# Editing a minibinder against a Mycobacteriaceae cyclase

The target is a cyclase from Mycobacteriaceae, with the sequence: MIQERIDIAVAARPETVLEVLKDVESVDGWLRPHLPAWPPVTSTMTVLECFDDGSPRLVRTISSTLGITDDSLTEYQWYPDGCRLTLLESRTLRHNVSRFTVIPDEPESRLTADISLDLKIRLPGLLERQLKKTQVGFVRSFQRALAAESARRESHS

Starting minibinder: SRRERVRRARRRLRLLWREYRREVRRARRERGGKSDREVEEEVERIRSKYGFLVILVYIKLAQE

The two are predicted to dock like this:
Amino acid sequence: MIQERIDIAVAARPETVLEVLKDVESVDGWLRPHLPAWPPVTSTMTVLECFDDGSPRLVRTISSTLGITDDSLTEYQWYPDGCRLTLLESRTLRHNVSRFTVIPDEPESRLTADISLDLKIRLPGLLERQLKKTQVGFVRSFQRALAAESARRESHS
Amino acid sequence: SRRERVRRARRRLRLLWREYRREVRRARRERGGKSDREVEEEVERIRSKYGFLVILVYIKLAQE
């Protein structure tokens, strides 16, 4: 089981950050510049169902790196200050829960990501530690990308 | 077959180990003016790269 917490500053109001979090299908448009050059990762998120208020409920993610592909299904739960993502199906993961929390830090925000992840396969401890570092790096890249997009939208409001 | 897939995976792991060792030796031998700290950062980068590649071998074998 991998468990990590990552916290960053975001130059946008909490409501702006929440709106970017909800705009799930836009991720392909703003994530790539923040990903490391290696390994090459592609990811496409498709909203399959929404709650009555239009917020995503069920999201399919097709991701690929170096010839390995995963097709996963994730369920969202929304709170006034963020969301919780719970993995329902995956070829590679047994368990994946993420909690994103947007915290006011007037006039801006902080974004906290709490992640837990478990693979269907067992890895030797050194490889599990390496996977943890890789996952932390990806989440940090995602949070930086989300912060940049939030700031961009804030400057146009 | 499964037996053939396991053989291919083991061969891949052996090749990755040899490549890893080669890159580490090169980084330490061919410093190019880097400090000891900078060399160890490069070695850690190489270790992370090859650790990730090994994980992918395990995942691919499990999916097949």

None of these binders has been made or assayed, so all structures and effects on binding are computed predictions.

## Y to L at position 58

Changing Y to L at position 58, in the binder's second helix, is predicted to weaken binding. The original ring rests against target L123, P124 and L127. The edited binder cannot be placed reliably, so its contacts are unknown, and the starting design remains the current lead.

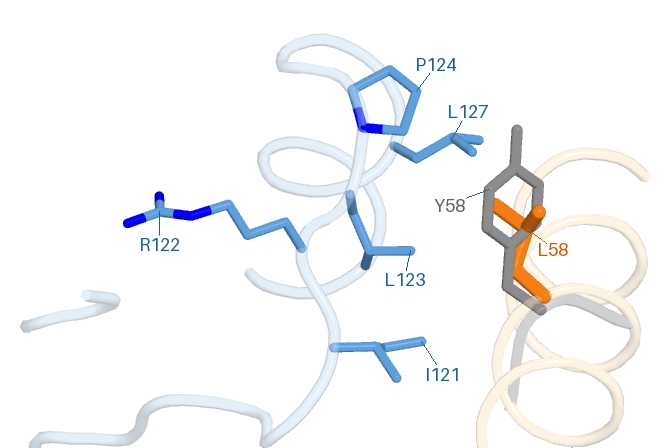
Y to L at position 58, overlaid on the earlier pose, with the old side chain gray, the new one orange and target residues including L123, P124 and L127 blue. In every panel, a dashed line is a polar contact in that particular model; the text counts only contacts that most of the models share.

## L to I at position 53

L to I at position 53 is computed to be unfavorable and is dropped. Binder L53 lies against target W38. Isoleucine branches next to the backbone and may suit the helix less well, but this design yields no dependable pose to check.

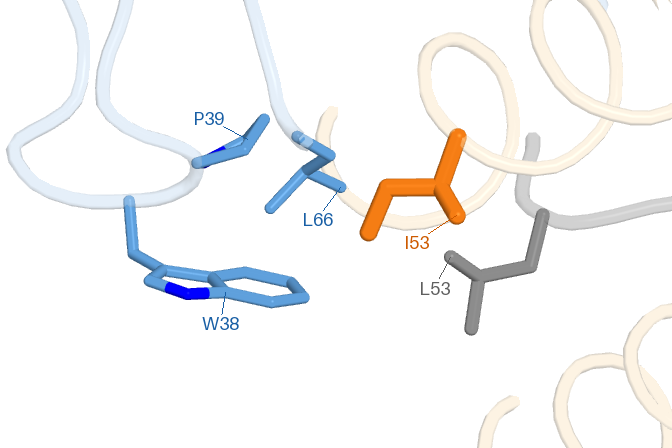
L to I at position 53, with target W38, P39 and L66.

## Y to W at position 58

With Y to W at position 58, binding is predicted to weaken, so Y58 stays. The larger ring may fit poorly where tyrosine meets target L123, P124 and L127, although the binder's placement is too uncertain to tell.

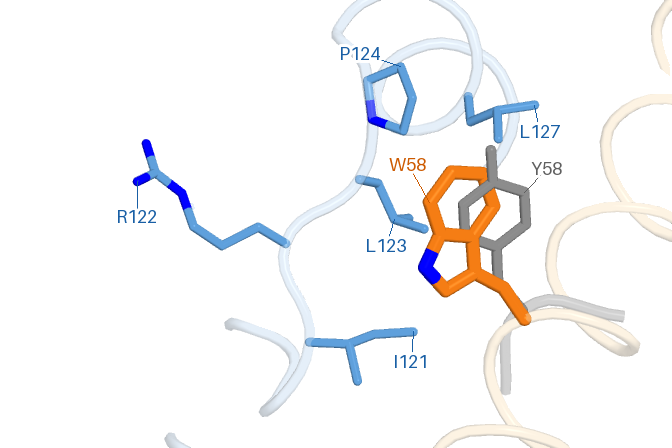
Y to W at position 58, near target L123, P124 and L127.

## Y to M at position 58

Y to M at position 58 leaves predicted binding about the same, and the current lead stands. Methionine keeps tyrosine's contact with target L123 while giving up P124 and L127, which suggests that an aromatic ring is not essential here.

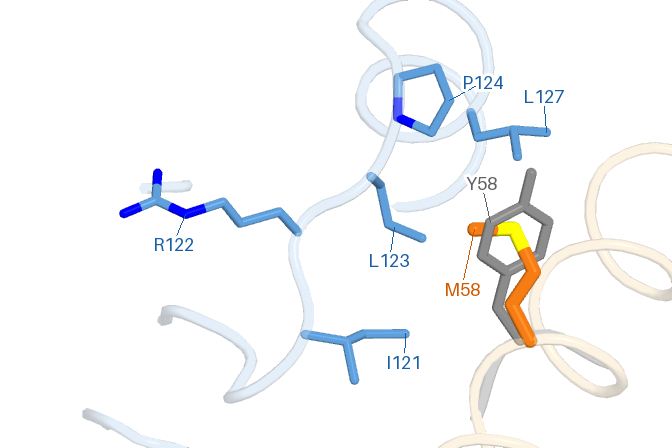
Y to M at position 58, shown with target L123, P124 and L127.

## S to D at position 48

S to D at position 48 is predicted to strengthen binding greatly. Serine, on the binder's second helix, only grazes target Q130. Aspartate forms a hydrogen bond to Q130 and settles against target K133, making a salt bridge. Its negative charge probably complements this polar stretch of the target's helix. This design becomes the current lead.

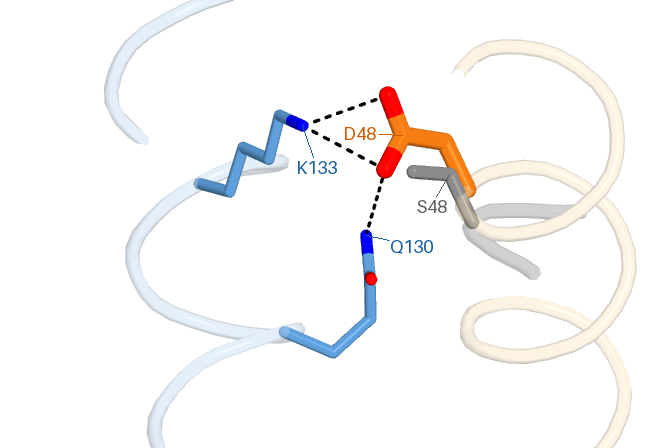
S to D at position 48, with target Q130 and K133.

## G to L at position 51

G to L at position 51 is computed to be favorable. Glycine has little contact with target L127 and Q130, whereas leucine reaches L126 and lies along Q130. The gain plausibly comes from burying more nonpolar surface, and leucine may also steady the binder's helix. L51 joins D48 in the current lead.

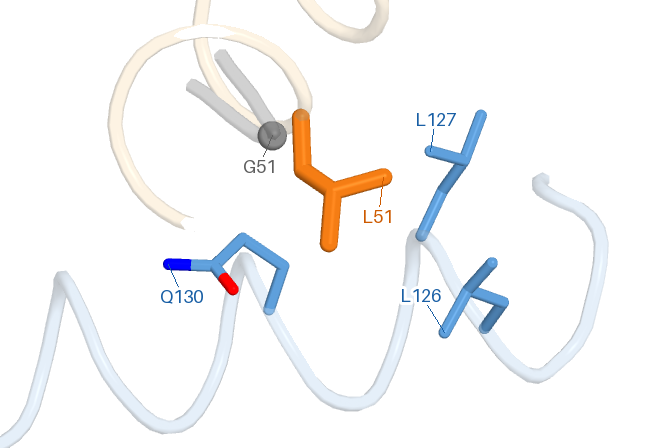
G to L at position 51, with target L126, L127 and Q130.

## D to N at position 48

Changing D to N at position 48 is predicted to weaken binding, so D48 is retained. Asparagine still touches target Q130 but loses the packing and salt bridge with target K133, whose positive charge now lies near that of binder R47. Because D and N are so similar in shape, the result points to the value of the negative charge.

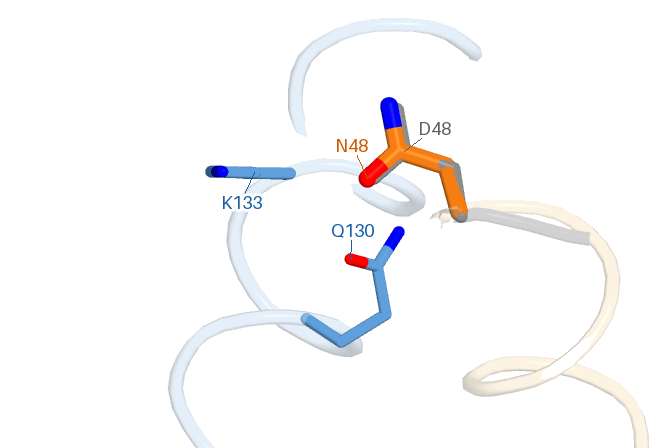
D to N at position 48, beside target Q130 and K133.

## F to W at position 52

The design with F to W at position 52 is computed to be strongly unfavorable and is set aside. Phenylalanine nestles among target W38, P39 and L66, all in loops, and the helical T134. Tryptophan keeps the others but trades L66 for L131, suggesting that the bulkier ring cannot sit the same way.

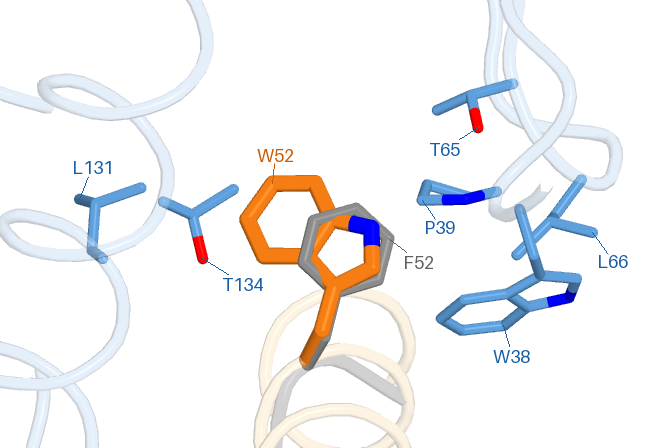
F to W at position 52, among target W38, P39, L66, L131 and T134.

## R to L at position 47

Predicted binding is essentially unchanged by R to L at position 47. Arginine only brushes target L126, and leucine makes no lasting contact with the target, so the position appears peripheral. Binder L51 picks up target L127 without evident benefit, and the current lead keeps R47.

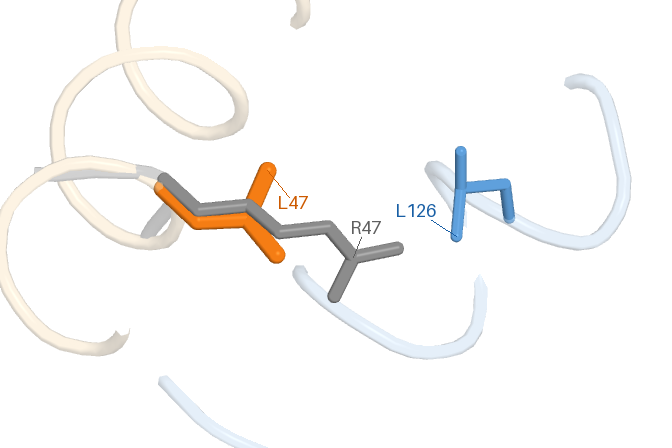
R to L at position 47, with target L126.

## D to H at position 48

D to H at position 48 is predicted to weaken binding sharply and is not adopted. Histidine meets target Q130 but loses aspartate's hold on target K133, and the salt bridge from binder E44 to that lysine also disappears. A larger, mostly neutral ring seems a poor substitute for a compact acid.

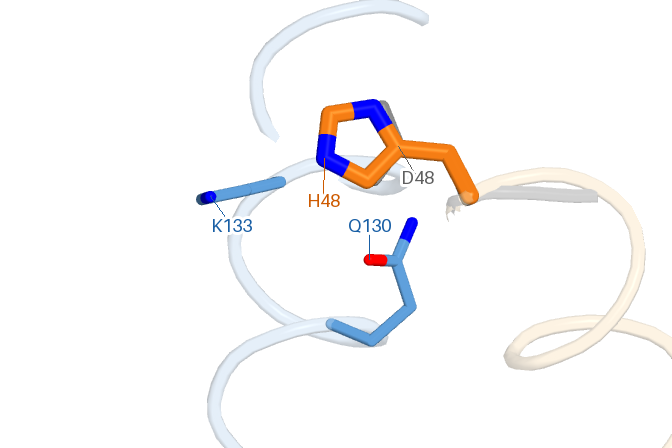
D to H at position 48, near target Q130 and K133.

## F to Y at position 52

F to Y at position 52 is computed to be roughly neutral. Tyrosine touches target W38, P39, L66 and T134 just as phenylalanine does, although binder A62 loses contact with target I121. The added hydroxyl appears tolerated but offers no advantage, so F52 stays.

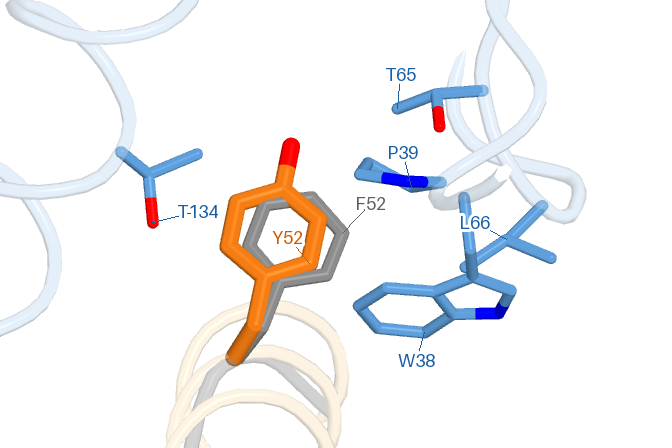
F to Y at position 52, among target W38, P39, L66 and T134.

## I to F at position 55

For I to F at position 55, the prediction is much weaker binding. Isoleucine fits among target L123, L127, Q130 and L131, while phenylalanine retains only L123 and L131. Elsewhere, binder I59 meets target T92 and binder Q63 forms a hydrogen bond to the backbone of target T69. These gains apparently cannot offset poorer packing along the target's helix, and the current lead keeps I55.

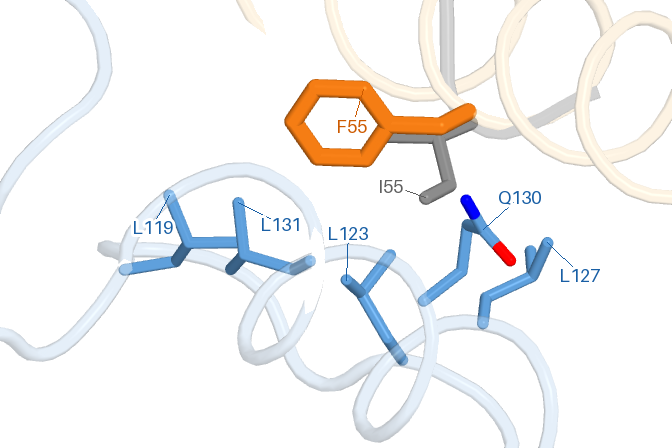
I to F at position 55, with target L123, L127, Q130 and L131.

## L to A at position 53

L to A at position 53 makes little difference to predicted binding and is not carried forward. Alanine gives up leucine's contact with target W38 and finds no steady replacement. That contact therefore seems dispensable, and the earlier penalty for isoleucine more likely reflects its shape.

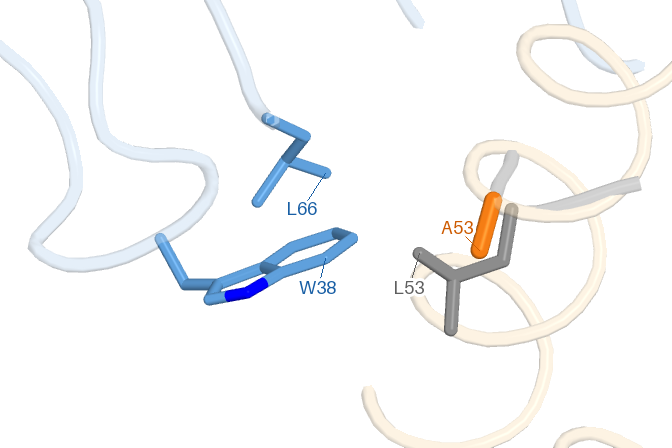
L to A at position 53, with target W38 and L66.

## E to I at position 44

Computed binding holds about level with E to I at position 44, and E44 stays. The salt bridge to target K133 gives way to a glancing contact, and binder R47 comes close to that like-charged lysine. With binder D48 still present, the pairing from E44 seems to add little.

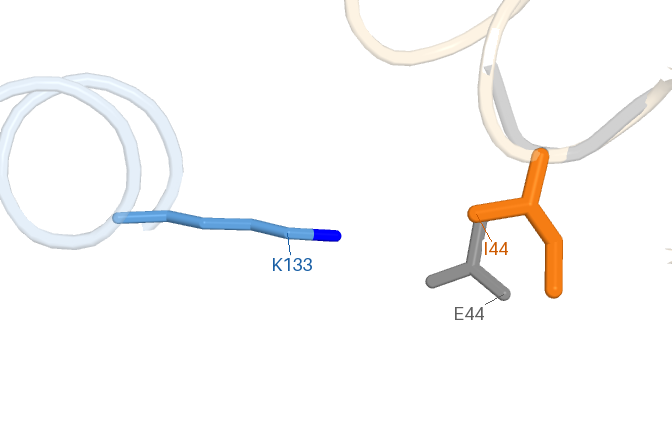
E to I at position 44, with target K133.

## K to Y at position 49

K to Y at position 49 is computed to be unfavorable, leaving the current lead unchanged. Both side chains lean on target W38, and binder F52 gains a contact with target T65. These contacts do not explain the decline.

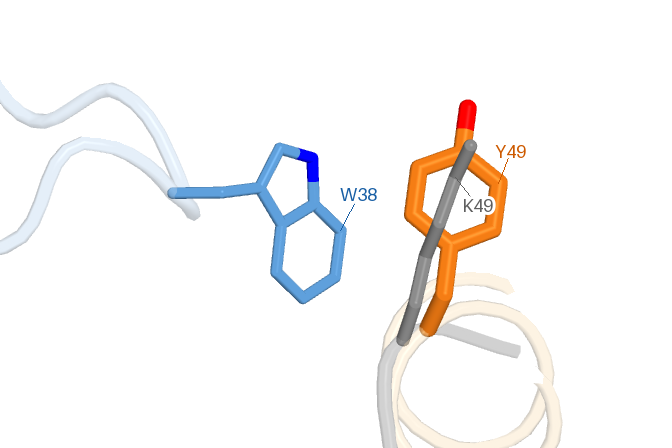
K to Y at position 49, beside target W38.

## D to Y at position 48

Changing D to Y at position 48 is predicted to weaken binding substantially, and the edit is discarded. Aspartate contacts target Q130 and pairs with K133, whereas the tyrosine design has no trustworthy pose. Lost charge and added bulk are likely causes, in line with the other edits here.

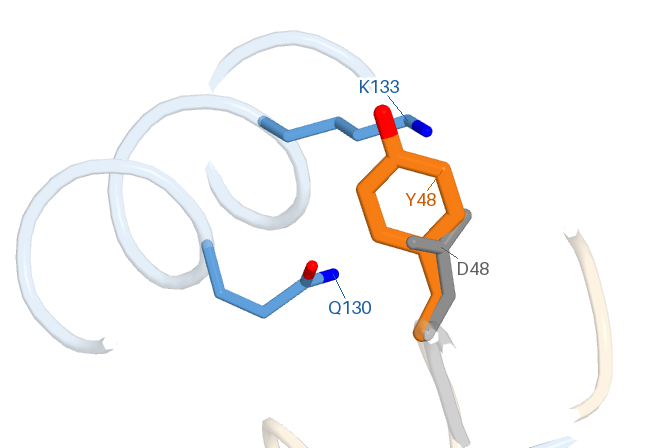
D to Y at position 48, overlaid on the earlier pose, with target Q130 and K133.

## Y to I at position 58

Y to I at position 58 is computed to be highly unfavorable, so Y58 remains. Isoleucine keeps target L123 but loses P124 and L127. Methionine does the same without penalty, so those losses alone are an unlikely cause. Here binder I55 also loses target L123, while binder L56 gains target T65, hinting that isoleucine's branched shape disturbs neighboring packing.

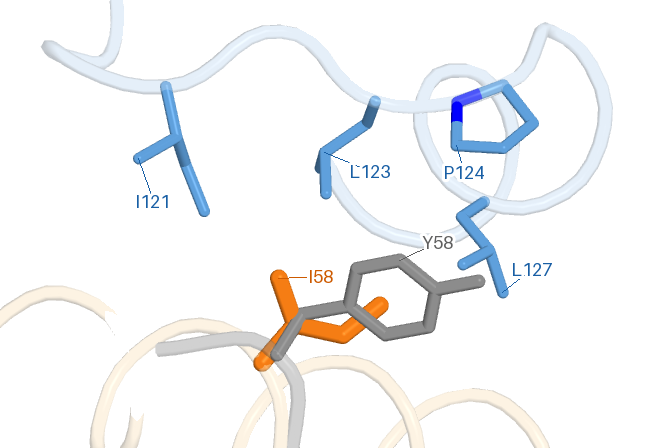
Y to I at position 58, with target I121, L123, P124 and L127.

## K to P at position 49

K to P at position 49 is predicted to weaken binding severely and is not kept. Where lysine touches target W38, proline touches W38 and P39, but the binder shifts. Binder L16 now meets target L66 and I68, and binder E23 meets W38. Meanwhile binder D48, L51 and F52 lose their packing against target Q130, L126 and W38, respectively. Proline cannot donate a backbone hydrogen bond and probably distorts the helix that carries the interface.

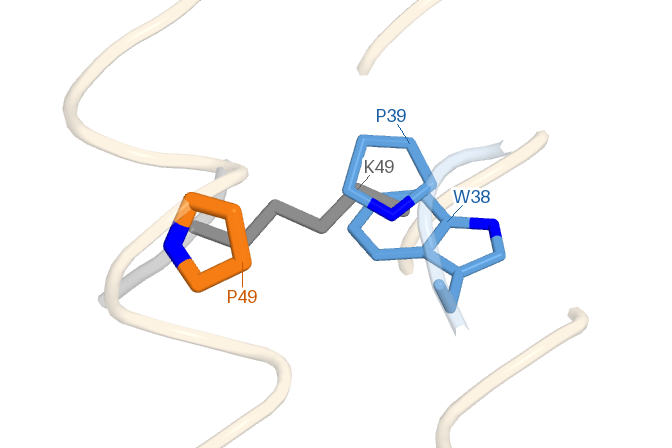
K to P at position 49, with the old binder overlaid on the new pose beside target W38 and P39.

## Final design: S to D at position 48 and G to L at position 51

The best design overall carries S to D at position 48 and G to L at position 51. It is predicted to bind far better than the starting design, and its interface is modelled with confidence.

Final sequence: SRRERVRRARRRLRLLWREYRREVRRARRERGGKSDREVEEEVERIRDKYLFLVILVYIKLAQE

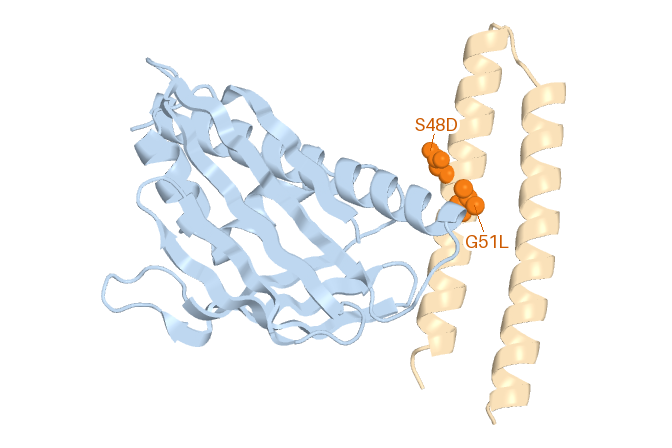
The whole final complex, with the target pale blue, the binder pale orange and the edited side chains D48 and L51 as orange spheres.

## What this target wants from a binder

The predictions favor an unbroken helix with a mostly nonpolar face and a short acidic side chain beside target K133. On the binder, that means aspartate at position 48 and leucine at 51, reaching target L126 and Q130. Position 52 suits phenylalanine or tyrosine against target W38, P39, L66 and T134. Position 55 favors isoleucine among target L123, L127 and L131, and position 58 takes tyrosine or methionine beside L123. Binder positions 44, 47 and 53 appear to contribute less.

The predictions argue against N, H or Y at binder position 48, against enlarging 52 to W or 55 to F, and against L, I or W at 58. They also disfavor I at 53, and Y or especially P in place of K49.